Mutations in a minibinder against a putative 3-methyladenine DNA glycosylase

The target is a putative 3-methyladenine DNA glycosylase, or possibly one domain of it.

Target sequence: MRLARELLGGTLVRVTPDGHRLSGRVVEVEAYDCPRDPACTAGRFHAARSAEMAIAPGHWLFWFAHGHPLLQVACRQEGVSASVLIRALEPLEGAGKMLDYRPVTRQRDLTSGPAKLVYALGLDPMQISHRPVNSPELHLLAPETPLADDEVTVTARVGIREGRNLPWRFLIRGNGWVSPAQPSMELAAP

The binding site includes target residues R44–R49 and E52, a strand-and-loop segment from F62 to P69, Y101, and a stretch from Y119 to S129. The 66-residue binder engages it through two helices. All structures and binding effects here are computed, not measured. Each mutant is compared with the template, the best design up to that point. Mutations always refer to the binder.

Starting binder: MSRQFIFIARYLRYEMEEAKTVEEAELALHDFESLIKRFPKGSAEYKVTKENIKLTKEKIEELKAQ

Mutant 1. S34T alters a helix 2 serine resting against target H66. The mutant is predicted to associate less readily than the template. T34 keeps that contact and adds a hydrogen bond to the target G67 backbone, so the contacts do not explain the loss. A β-branched residue may fit poorly between helix and loop.

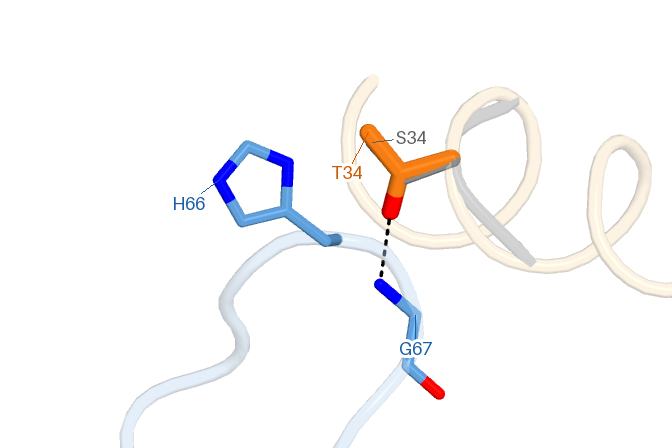
S34T beside target H66 and G67, with the old side chain gray, the new one orange and target residues blue. The close-ups each come from a single predicted structure, whose polar contacts are dashed; the text goes by what most predictions agree on, which may be fewer bonds.

Mutant 2. Y11M+D31M+S34W spans both helices. Y11, in helix 1, lies against target F64, P125, M126 and S129 and hydrogen-bonds to S129; D31 touches target F64, and S34 target H66. In silico, affinity declines sharply. No reliable binding mode emerges. Losing the tyrosine or crowding the loop with tryptophan could be responsible.

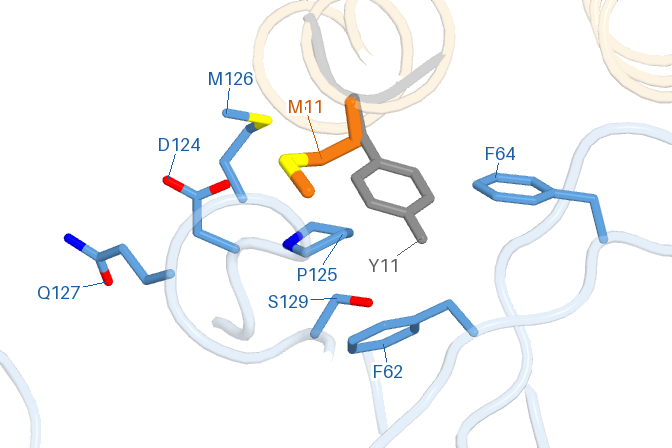
Y11M, overlaid on the template's pose, with target F62, F64, P125, M126 and S129.

Mutant 3. Y11H+E23F+E24D replaces the same tyrosine and two helix 2 glutamates. E23 contacts target F45, A47 and A48 and hydrogen-bonds to the F45–A47 backbone, while E24 grazes A48. A large loss in affinity is expected. H11 retains only target P125 and M126, and D24 has no stable partner. F23 meets target R44, F45 and A48 but cannot accept hydrogen bonds. Polar anchoring is lost on both helices, a likely cause.

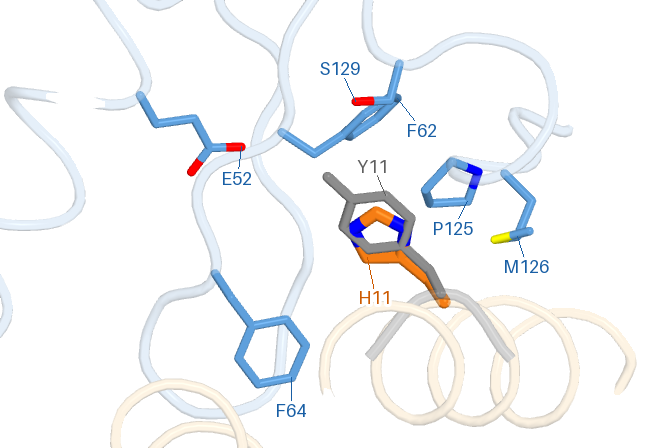
Y11H among target F62, F64, P125, M126 and S129.

Mutant 4. In F7L+E26M+L35K, helix 1 residue F7 lies on target L123 and D124, while E26 and L35 in helix 2 brush target F45 and G67, respectively. The combination is predicted to be highly detrimental to binding. The binder cannot be placed with confidence. Leucine may cover less surface than the ring, though no single mutation can be blamed.

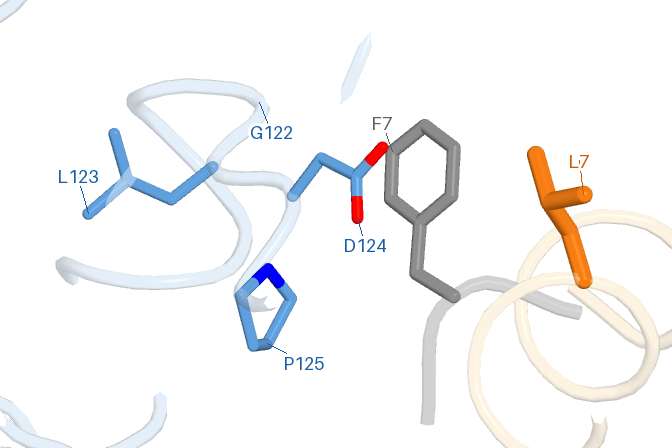
F7L, overlaid on the template's pose, beside target G122–P125.

Mutant 5. R3K+Q4I+F7L changes the start of helix 1. R3 leans on target Y101, Q4 hydrogen-bonds to the Y101 backbone and touches target Y119, and F7 covers target L123 and D124. The modelled mutant binds more weakly. It also adopts a different pose, with K3 at target A142, I4 at target L7, V133 and L140, and the new leucine at target E6. Together, the original residues probably help locate the helix.

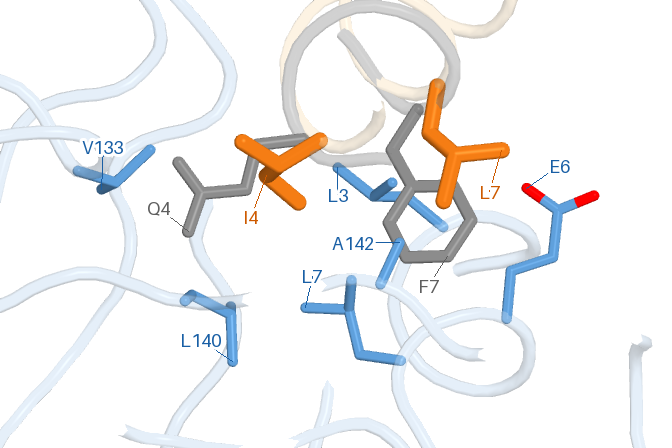
Q4I and F7L near target E6, L7, V133 and L140, with the template overlaid on the mutant's pose.

Mutant 6. F7W changes only the ring lying on target L123 and D124. With it in place, the binder is predicted to bind better. W7 keeps those contacts and also reaches target G122, suggesting that the broader indole covers this loop more fully. This mutant becomes the template.

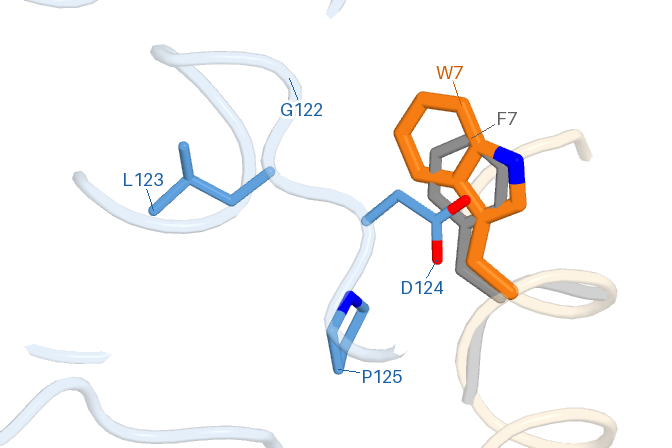
F7W beside target G122, L123, D124 and P125.

Mutant 7. In I8M+E23D+R38A, helix 1 residue I8 sits against target F64, P69 and Y119, and E23 binds the target F45–A48 segment. R38, in helix 2, contacts target G67 and H68 and hydrogen-bonds to the G67 backbone and Y119. Predicted association is much poorer. M8 loses Y119, the shorter D23 only skims its segment, and A38 makes no lasting contact. New contacts from E26 to target F45 and S34 to the G67 backbone apparently cannot compensate.

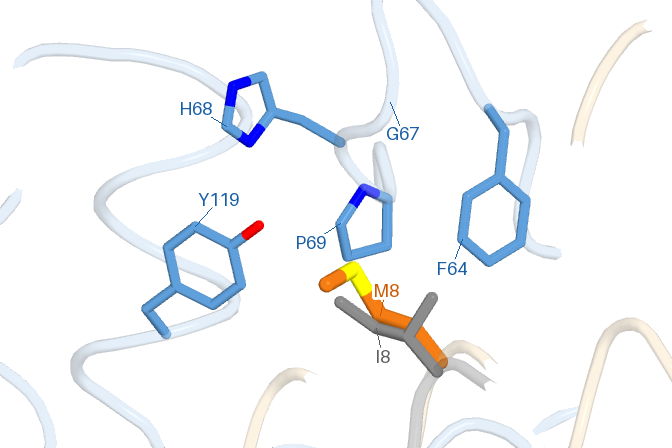
I8M among target F64, P69 and Y119.

Mutant 8. In E15K+A28V+S34G, helix 1 residue E15 lies near the like-charged target E52, A28 in helix 2 has no steady target contact, and S34 touches target H66. Computed affinity improves over the template. K15 forms a salt bridge with E52, V28 remains uninvolved, and G34 lightly touches target H66 and G67. Turning repulsion into attraction is a plausible reason, and glycine may ease the approach to the loop, but neither is tested alone. All three mutations join W7 in the template.

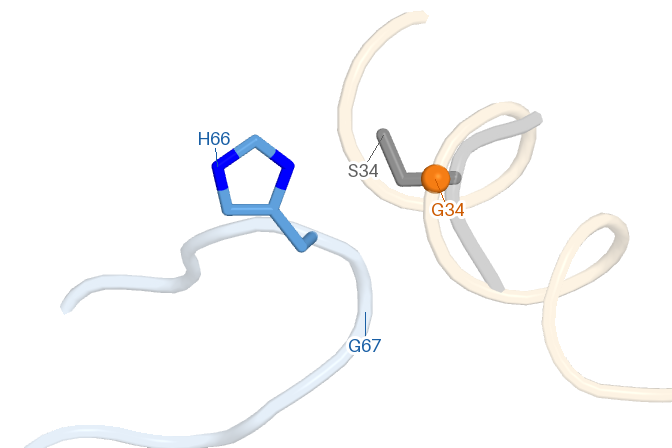
S34G beside target H66 and G67.

Mutant 9. Q4I replaces a glutamine that touches target Y119 and, in this template, hydrogen-bonds to the backbones of both Y101 and Y119. The binder is expected to lose affinity. I4 still touches Y119 but cannot form those bonds, and binder I8 loses its own Y119 contact. The position appears to need a polar side chain.

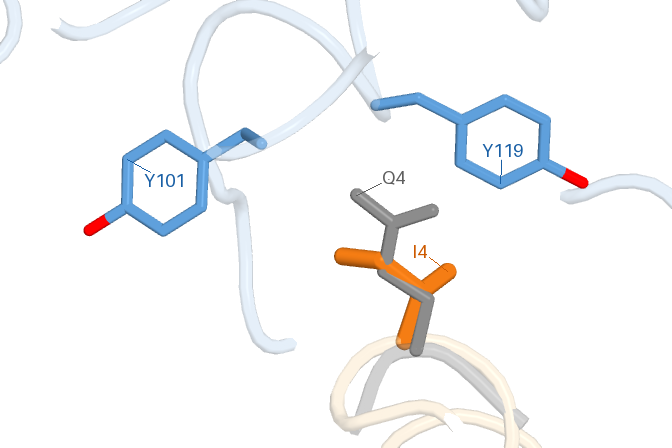
Q4I with target Y101 and Y119.

Mutant 10. W7F+L12Y+E23K alters W7 on target G122–D124, helix 1 residue L12 on target F64, and E23, now bonded to the target A47 and A48 backbones. The set is predicted to be strongly detrimental. F7 gives up G122 and K23 disengages. Y12 still touches F64, but binder I8 and D31 no longer do, and Q4 loses its Y119 bond, although D31 gains a salt bridge with target R49. Besides the reversal of F7W, lysine's inability to accept backbone hydrogen bonds probably contributes.

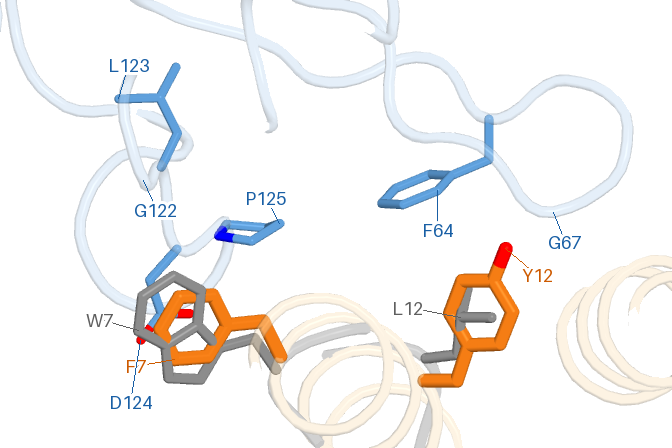
W7F and L12Y with target F64 and G122–P125.

Mutant 11. E24D shortens a side chain that grazes target A48. The modelled binder holds the target about as strongly as before, and the template is retained. D24 keeps the charge and the marginal contact. This suggests that the loss in mutant 3 came mainly from its other mutations.

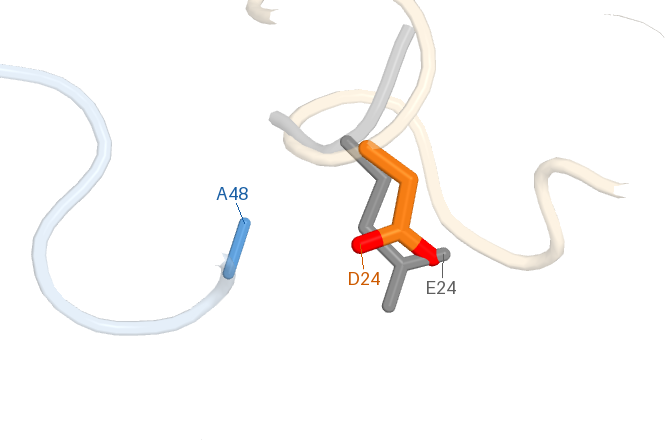
E24D beside target A48.

Mutant 12. R3E+L35A+R38K changes R3 on target Y101, L35, now settled against target G67, and R38 at target G67, H68 and Y119. The prediction is that this binder binds worse. E3 disengages, binder Q4 loses its Y101 bond, and A35 only brushes target H66 and G67. K38 keeps the G67 backbone bond and H68 contact but not the bond to Y119. Arginine's branched tip may be better at bridging these partners.

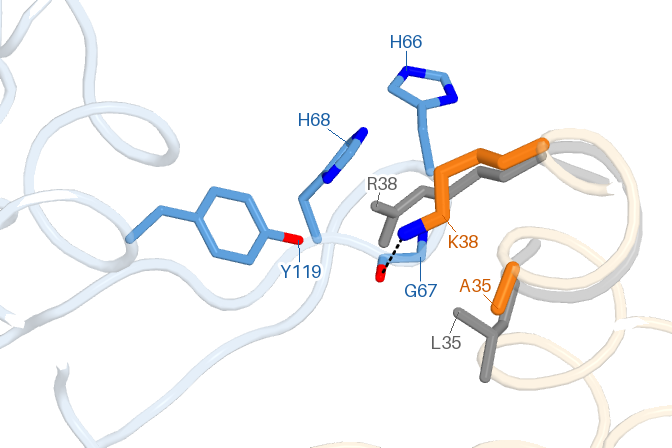
R38K and L35A with target H66, G67, H68 and Y119.

Mutant 13. Q4V+E23W+L27D replaces the backbone-binding Q4 and E23, along with helix 2 residue L27, which lies against target F45 and R49. The mutant is computed to associate far less readily. V4 touches only target Y119, which binder I8 loses; W23 touches only target H46; and D27 forms a salt bridge with target R44. Binder H30 also gains a hydrogen bond to R44, and R3 to the target Y101 backbone. These gains seemingly cannot replace the original backbone bonds and nonpolar contact.

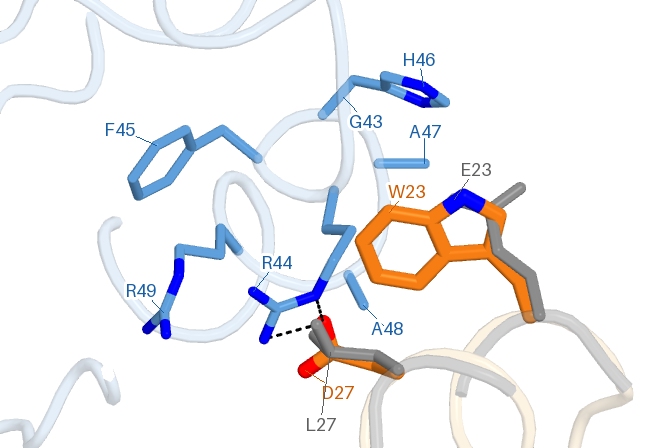
E23W and L27D beside target G43–R49.

Mutant 14. In R10F+H30L+L35Y, helix 1 residue R10 grazes target M126, while H30 and L35 in helix 2 rest on target F45 and G67, respectively. In silico, affinity falls steeply. No dependable pose is found, so the cause is unclear; tyrosine may be too bulky beside G67.

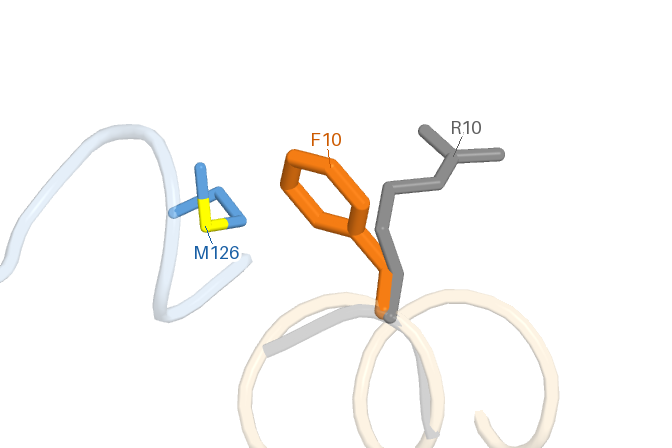
R10F, overlaid on the template's pose, near target M126.

Mutant 15. R3Q+G34R+R38K alters R3 on target Y101, G34 skimming target H66 and G67, and R38 bridging target G67 and Y119. A large drop in affinity is expected. The pose is uncertain. Crowding at position 34 would fit the results with threonine and tryptophan, but losing the two original arginines may also matter.

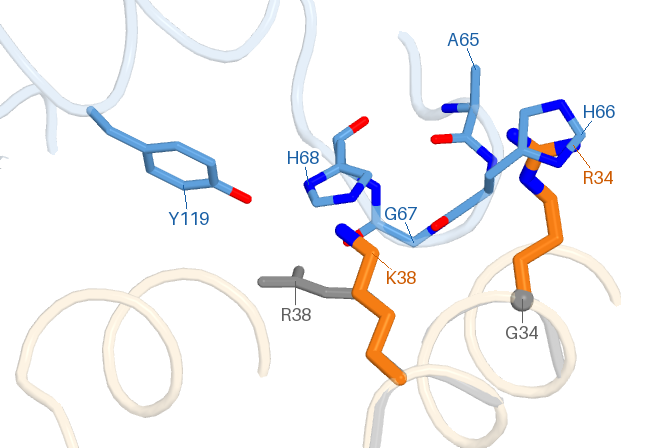
R38K and G34R, overlaid on the template's pose, with target A65–H68 and Y119.

Mutant 16. R10F+Y11F+L35K changes R10 near target M126, Y11 between target F64 and P125–S129, and L35 on target G67. These mutations are predicted to be very detrimental. No convincing complex forms. Phenylalanine lacks the hydroxyl that bonded to S129, but R10F and L35K each appeared in other strongly weakened mutants, so the cause remains open.

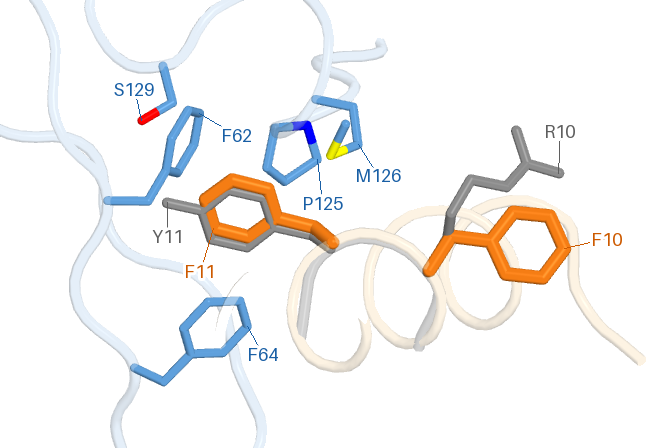
Y11F and R10F, overlaid on the template's pose, with target F62, F64, P125, M126 and S129.

The best design is mutant 8, carrying F7W+E15K+A28V+S34G. It has a confidently modelled interface and is predicted to bind far better than the starting binder.

Final binder: MSRQFIWIARYLRYKMEEAKTVEEAELVLHDFEGLIKRFPKGSAEYKVTKENIKLTKEKIEELKAQ

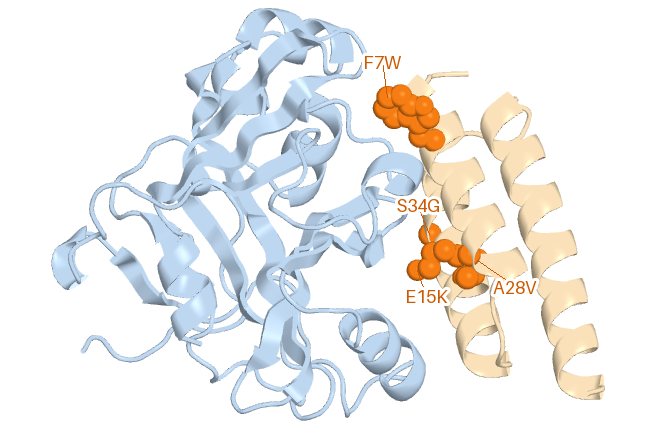
The final complex, with the target pale blue, the binder pale orange and side chains differing from the start as orange spheres.

On helix 1, the predictions favor a hydrogen-bonding glutamine at position 4 for the target Y101 and Y119 backbones, and tryptophan at 7 over target G122–D124. Both preferences rest on single mutations. Combined mutations and modelled contacts support R3 against target Y101, nonpolar I8 and L12 against target F64, Y11 reaching target S129, and a positive charge at 15 opposite target E52.

On helix 2, they favor glutamate at 23 for the target backbone around A47, L27 and H30 against target F45, a very small residue at 34, L35 on target G67, and arginine at 38 linking target G67 and Y119. These also rest mostly on combined mutations, while position 24 tolerates either acidic residue. The predictions argue against replacing backbone-binding side chains with nonpolar ones, shrinking the ring at 7, or adding bulk beside target H66 and G67.